Substitutions in a nanobody designed against a YkoF-domain protein

The target was a bacterial protein containing a putative thiamin/hydroxymethyl pyrimidine-binding YkoF domain.

Target sequence: MLITAQFSIYPLKVENYGDYVYDTVRIVKSFGLDVTVGPTSSVTYGDSELIFKAFNEVMRQFEGKVHFVFVITLSNACPKP

Starting nanobody, numbered sequentially along the chain: QVQLVESGGGLVQAGGSLRLSCAASGFLSSDDIMWWYRQAPGKEREWVAAIILRDGDSWYADSVKGRFTISRDNAKNTVYLQMNSLKPEDTAVYYCNVVSFANLGSDDTYWGQGTQVTVSA

The predicted pose of the binder on its target:
């Protein structure tokens, strides 16, 4: 189903946290999803199965490298961003 | 630096099969994602299939699902696209692409030169 996802990632106890934030967006984009980067969060719109696959890949790539908080808000009621 | 060379394109009749190869030279990480794209004359480039090198997890565009299979041979740094039940609308230049995550925070994306696939009616 088509959804809007707002997401932000908070890497913990690392000095290079900006690199992880950058790569989170780049991973999502690599699944063919457009990402609008905002000052505190990012937004993508697309098929929910593809979006969840992209978010899962973010977590898999950071597993064992950094502890993080990944905040995700989903809606099926928003217009395309 | 990664260089990609596609091969295996050609002319085939509708209903036929082709297998494309994408050979990578240089370093690939297990986190890297390899893609096949295609571009038909007068159309924008569109994605076709993708594979994660770490575990072979893959997904497909709806237009090719059930007909095309992406696979990898990590020992050879090569990704394949098996194209079955080919249709004239599959005619395009097929491009291989790597999105590399080997260097955290870097914008490393690499493209091949493409290989022509032509499907006759």
């Amino acid at each position: 189903m088509l959804i809007t996802a707002q997401f932000s990632i908070y890497p913990l106890k690392v000095e290079n946290y900006g690199d992880y934030v950058y790569d989170t967006v780049r991973i999502v984009k690599s699944f063919g999803l457009d990402v609008t980067v905002g000052p505190t969060s990012s937004v993508t719109y697309g098929d929910s199965e593809l979006i969840f696959k992209a978010f899962n890949e973010v977590m898999r790539q950071f597993e064992g490298k950094v502890h993080f908080v990944f905040v995700i808000t989903l809606s099926n009621a928003c217009p395309k961003p | 630096q990664v260089q990609l060379v596609e091969s295996g394109g050609g002319l085939v009749q509708a209903g036929g099969s082709l297998r494309l190869s994408c050979a990578a030279s240089g370093f690939l990480s297990s986190d890297d994602i390899m893609w096949w794209y295609r571009q038909a004359p007068g159309k924008e480039r569109e994605w076709v299939a993708a594979i994660i090198l770490r575990d072979g997890d893959s997904w497909y565009a709806d237009s090719v699902k059930g007909r095309f299979t992406i696979s990898r041979d990590n020992a050879k740094n090569t990704v394949y696209l098996q194209m079955n039940s080919l249709k004239p609308e599959d005619t395009a230049v097929y491009y291989c692409n790597v999105v590399s995550f080997a260097n955290l925070g870097s914008d490393d994306t690499y493209w091949g030169q493409g290989t022509q696939v032509t499907v006759s009616a």

All structures and changes in binding were predicted by computation, and none was measured in the laboratory.

1. There was reason to expect that V99A with S100Y would weaken binding. In the parent sequence, these CDR3 residues had met a target helix, V99 resting against its S30 and the backbone of S100 hydrogen-bonding to its R26. The candidate could not be placed reliably, so neither the shortened side chain nor the added ring could be singled out.

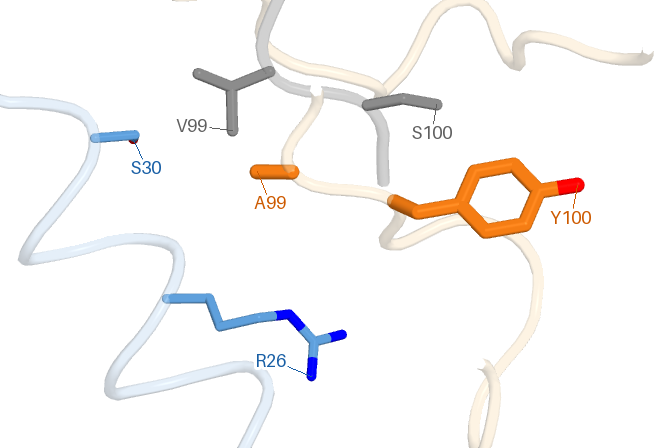
V99A and S100Y near target R26 and S30, with old side chains in gray, new ones in orange and target residues in blue. The close-ups each come from a single predicted structure, whose polar contacts are dashed; the text counts only contacts that most of the models share.

2. Following W35D, G105W and S106Y, the target was predicted to be bound far less well. W35 in CDR1 had covered target S30 and F31 and hydrogen-bonded to the S30 backbone, while the backbones of G105 and S106 in CDR3 had bonded to target D23 and R26. No dependable pose emerged. A charge beside target F31 or the bulky new rings may have been responsible.

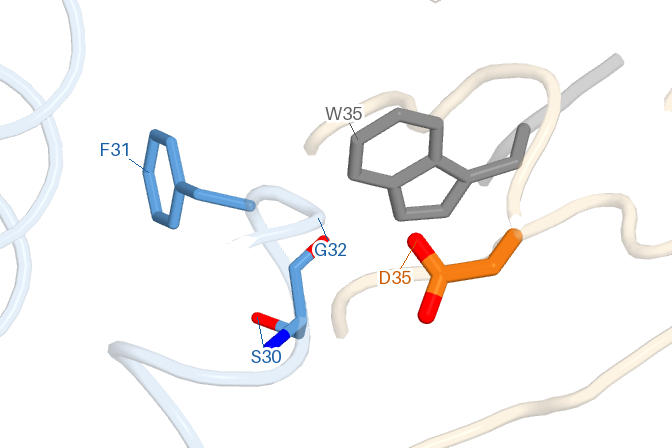
W35D beside target S30, F31 and G32.

3. For D57E, S58Y and F101V, the predicted verdict was much poorer binding. In CDR2, D57 had formed a salt bridge with target K53, which S58 only grazed, and F101 in CDR3 had lain against target R26, I27 and Q61. The candidate's position was uncertain. Glutamate kept the charge but altered its reach, and valine offered less surface than phenylalanine.

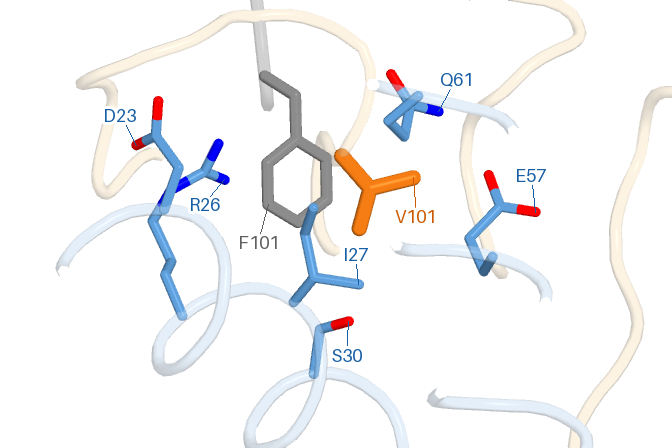
F101V among target R26, I27 and Q61.

4. With G105R and S106R, the candidate was predicted to fall far short of the parent sequence. Both replaced residues had bonded to the target through their backbones, and no trustworthy pose remained to show whether those bonds survived. Arginine might have paired with target D23, but it also brought like charge toward target R26.

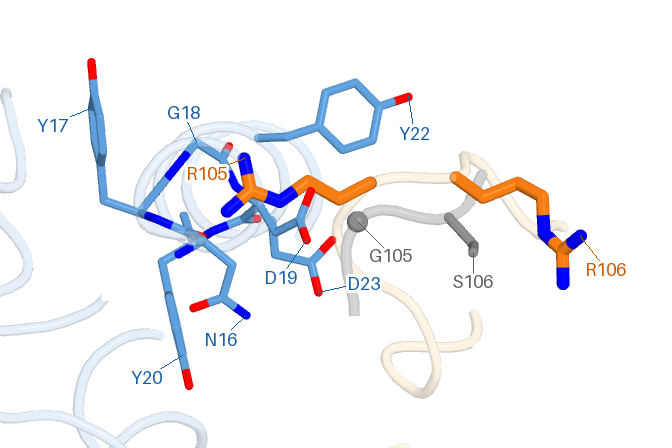
G105R and S106R laid onto the earlier pose, near target D19, Y20, Y22 and D23.

5. N103H together with G105R was expected to weaken binding greatly. N103 in CDR3 had merely brushed target R26, whereas G105 had supplied a backbone hydrogen bond to target D23. With no reliable placement, the contacts offered no explanation.

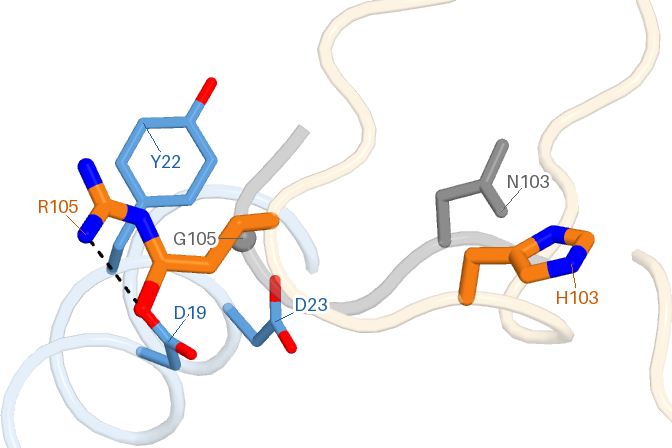
N103H and G105R near target D19, Y22 and D23.

6. After W35V, G105R and S106R, the target was predicted to be bound better, and this candidate became the parent sequence. V35 still touched target S30, while framework residue W47 took over the hydrogen bond to the S30 backbone and settled against target F31 and G32. Neither arginine held a steady contact, D55 lost its salt bridge to target R60, and F101 left target R26 and I27. Only W35V separated this candidate from candidate 4, so it made the difference in this background, perhaps by giving W47 room to approach.

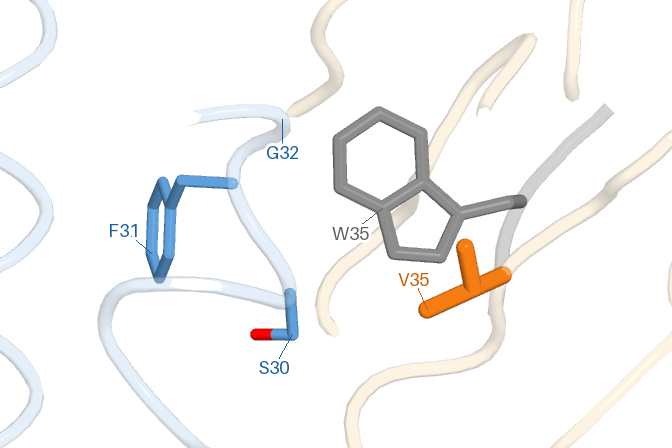
W35V beside target S30, F31 and G32.

7. The predicted verdict on F101L with N103H was improved binding, and both were carried forward. F101 had spread across target Y20, D23, Q61, F62 and K65, and N103 had made no lasting contact. L101 instead lay against target D23, I27 and Q61, while H103 met target Y20 and F62 and hydrogen-bonded to D23 through both side chain and backbone. The backbone of A102 also bonded to target D23. The smaller leucine may have freed space for histidine, whose polar ring suited this mix of aromatic and acidic residues.

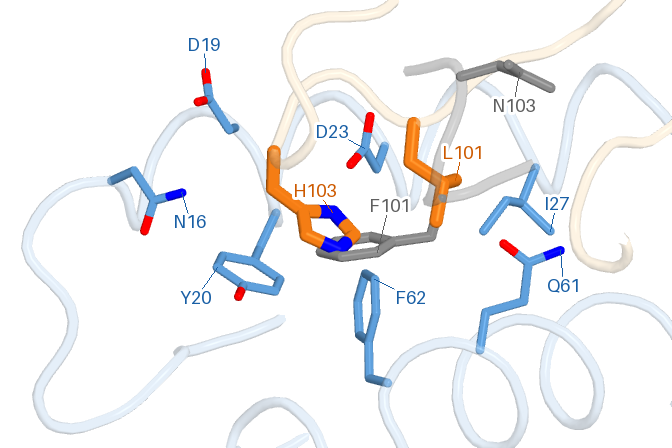
F101L and N103H among target Y20, D23, I27, Q61 and F62.

8. Assessed with R54H, D57V and L101F, the binder was predicted to underperform the parent sequence by a wide margin. The CDR2 salt bridges from R54 to target E57 and from D57 to target K53 disappeared, and neither replacement engaged the target steadily. F101 touched the same residues as leucine had, which suggested that the lost charge pairs mattered more.

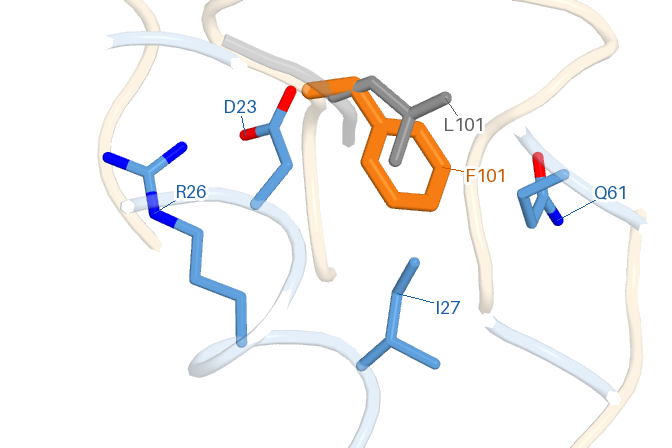
L101F near target D23, R26, I27 and Q61.

9. There were grounds to expect weaker binding from D55E with H103F. In the parent sequence, D55 had regained its salt bridge to target R60, but the longer E55 did not keep it. F103, whose ring could not hydrogen-bond, retained none of histidine's contacts with target Y20, D23 and F62, and A102 also lost its bond to target D23. A new salt bridge from R105 to target D19 apparently did not compensate.

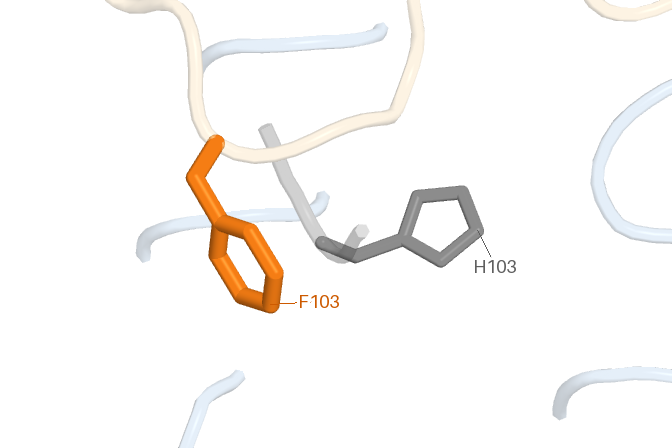
H103F, with the old binder laid onto the new pose and no target residue near enough to draw.

10. Following I33Q and D57T, the target was predicted to be bound much more weakly. I33 in CDR1 had rested on target S30, and D57 had paired with target K53. The candidate had no credible pose, though the loss of a nonpolar side chain and of a complementary charge were both plausible causes.

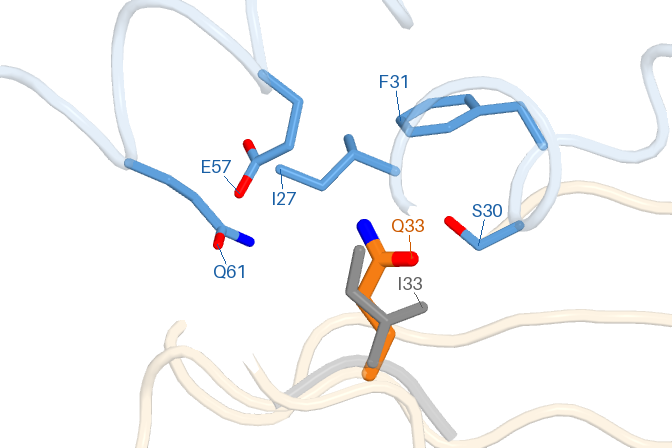
I33Q laid onto the earlier pose, near target I27, S30 and F31.

11. For R54P, D57F and A102Y, the computed verdict was sharply worsened binding. P54 lost the salt bridge to target E57, and F57 leaned on target K53 without balancing its charge. A102 had fitted against target D19 and Y22 and bonded to D23, but Y102 held no steady contact, possibly because it was too large to sit so close to the helix.

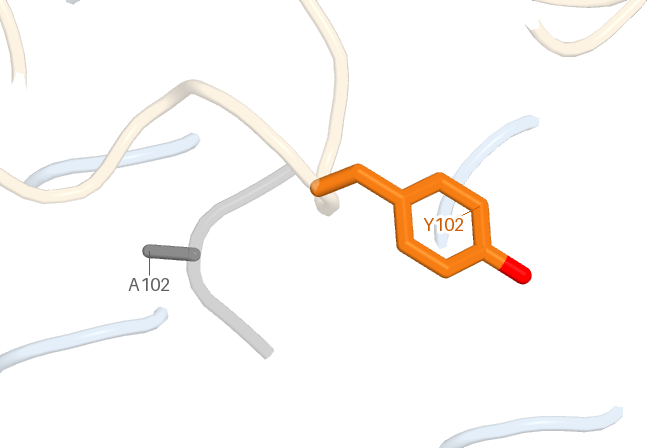
A102Y, with the old binder laid onto the new pose and no target residue within drawing range.

12. With D31L, S100A and R105Q, the candidate was predicted to outperform the parent sequence, which it replaced. L31 in CDR1 gave up a salt bridge to target K65 but kept the backbone bond to target Q61 and added side-chain contact with it. A100 preserved the backbone bond to target R26, and Q105, like arginine, made no steady contact. Elsewhere, I33 reached target I27, and H103 drew against target D23 and hydrogen-bonded to Q61, which L101 left. The gain could not be assigned to any one change.

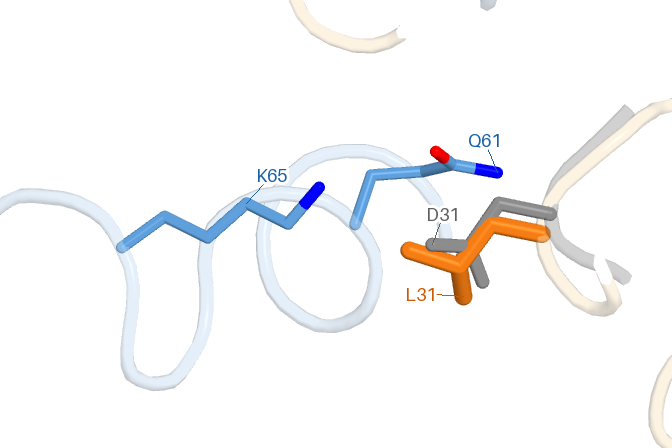
D31L beside target Q61 and K65.

13. There was reason to expect that A100S with H103R would weaken binding considerably. H103 had nestled among target Y20, D23, Q61, F62 and K65, but R103 only skimmed D23. The pose shifted, S100 lacked the backbone bond to target R26, and A102 parted from target D19 and D23. A long, charged arginine was probably a poor substitute for a compact ring beside target K65.

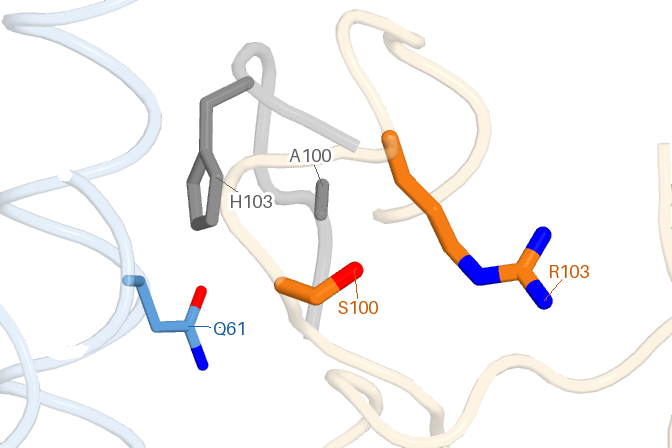
A100S and H103R near target Q61, with the old binder laid onto the new pose.

14. After R54Q and L101H, the target was predicted to be held far less tightly. R54 no longer bridged to target E57 in the parent sequence and lay near the like charge of target R60, while L101 rested on target D23 and I27. No reliable pose was obtained. A polar ring against target I27 may have cost more than any relief of repulsion returned.

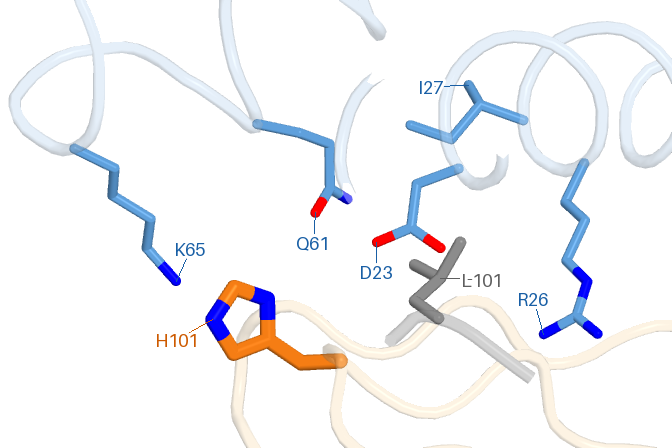
L101H laid onto the earlier pose, near target D23, R26 and I27.

15. The predicted verdict on A102S, H103R and Q105R was much weaker binding. None of the new residues engaged the target steadily, so the contacts of A102 with target D19 and D23 vanished along with the whole network around H103. I33 also left target I27. Position 105 had been out of contact already, which pointed toward the other two changes.

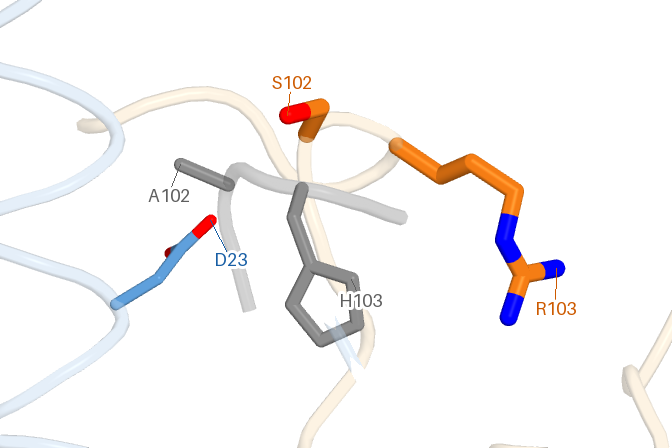
A102S and H103R near target D23, with the old binder laid onto the new pose.

16. Assessed with A100D, L104I and D108F, all in CDR3, the candidate was predicted to perform far below the parent sequence. A100 had bonded to target R26 through its backbone, whereas L104 had only grazed target Q61 and K65, and D108 target R26. Its placement was unreliable, leaving no evidence that aspartate at 100 could pair with that arginine.

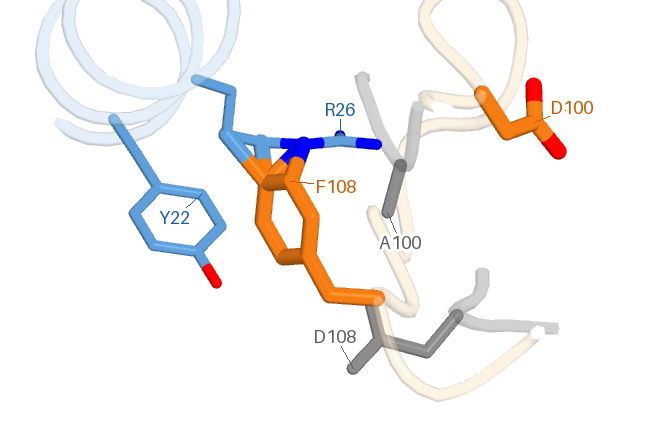
A100D and D108F near target Y22 and R26.

17. I33V, L101M and D108G were together expected to reduce binding greatly. The shorter V33 lost target I27, and M101 moved from target D23 and I27 to Q61, F62 and K65, while G108 remained marginal. H103 lost its close contact with target D23 and its hydrogen bond to Q61. Methionine may have intruded on the histidine's site.

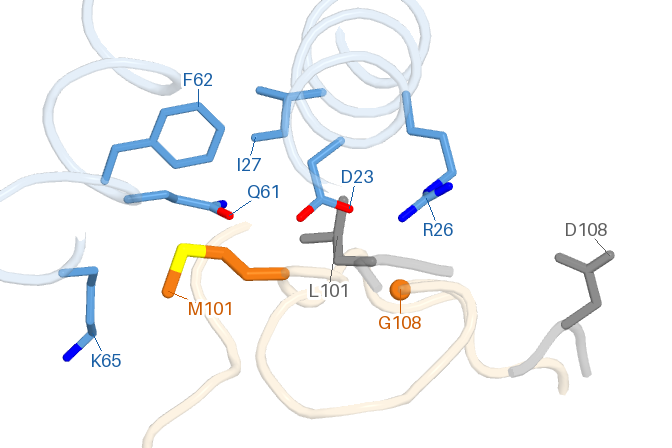
L101M and D108G with target D23, R26, I27, Q61, F62 and K65.

18. Following A100S and L101F, the target was predicted to be bound far worse. The pose shifted, and F101 extended onto target Y20, Q61 and F62, where H103 had been seated. S100 lost the backbone bond to target R26, A102 left target D19 and D23, and D55 lost its salt bridge to target R60. Broader contact at 101 thus seemed to come at the expense of the surrounding fit, although serine could also have contributed.

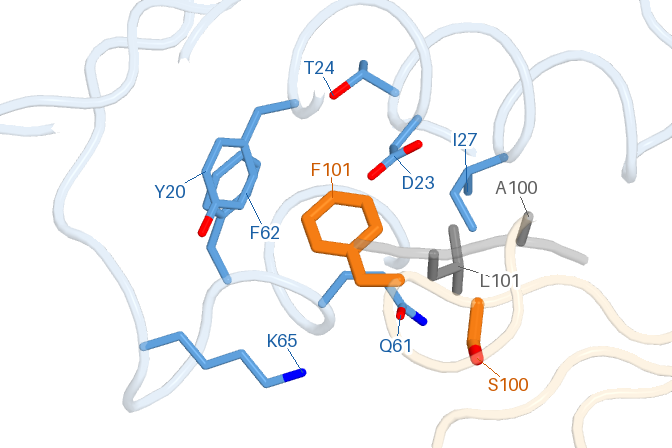
A100S and L101F near target Y20, D23, I27, Q61 and F62, with the old binder laid onto the new pose.

19. For V35W with H103R, the predicted verdict was greatly worsened binding. V35 had been only lightly in contact with target S30, whereas H103 had made extensive ring contacts and hydrogen bonds. No dependable pose was found. Tryptophan may have crowded W47, and arginine at 103 again accompanied a large decline.

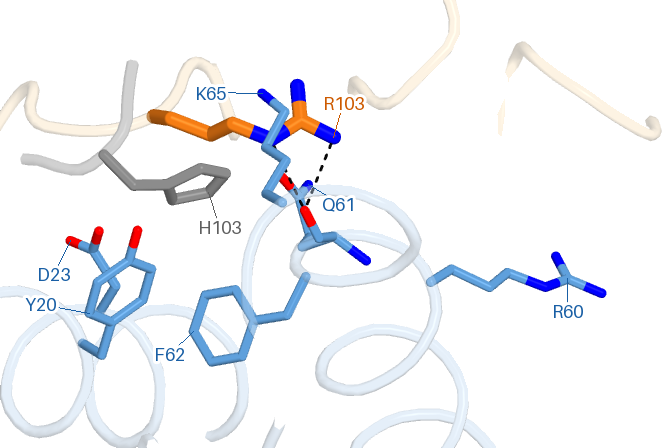
H103R among target Y20, D23, Q61, F62 and K65.

The best design overall was candidate 12, which differed from the start by D31L, W35V, S100A, F101L, N103H, G105Q and S106R. It was predicted to bind far better than the starting nanobody, and its interface was modelled with confidence.

Final sequence: QVQLVESGGGLVQAGGSLRLSCAASGFLSSLDIMVWYRQAPGKEREWVAAIILRDGDSWYADSVKGRFTISRDNAKNTVYLQMNSLKPEDTAVYYCNVVALAHLQRDDTYWGQGTQVTVSA

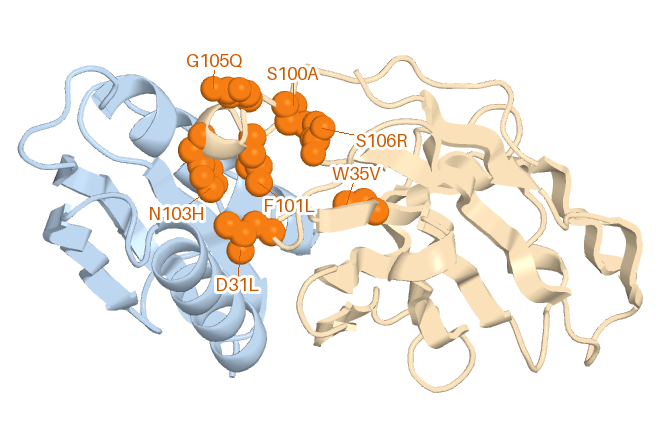
The final complex, with the target in pale blue, the binder in pale orange and side chains that differ from the start as orange spheres.

Since changes were always made in groups, most preferences remained inferences. Above all, the predictions favored a close fit of CDR3 to the mainly helical target surface. Histidine at binder position 103 lay among target Y20, D23, Q61, F62 and K65, combining ring contact with hydrogen bonding, and candidates with phenylalanine or arginine there fared worse. Leucine at 101 covered target D23 and I27, and alanines at 100 and 102 allowed backbone bonds to target R26 and D23, with V99 also against R26.

Outside that loop, the predictions favored nonpolar binder residues L31 against target Q61 and I33 against target I27, with a small valine at 35 and tryptophans at 47 and 59 around target F31. In CDR2, I52 lay against target E57, and short acidic side chains at 55 and 57 paired with target R60 and K53. The changes to avoid, by these predictions, were replacing H103 or those aspartates, enlarging the alanines at 100 and 102, and exchanging L101 for a ring or a longer side chain.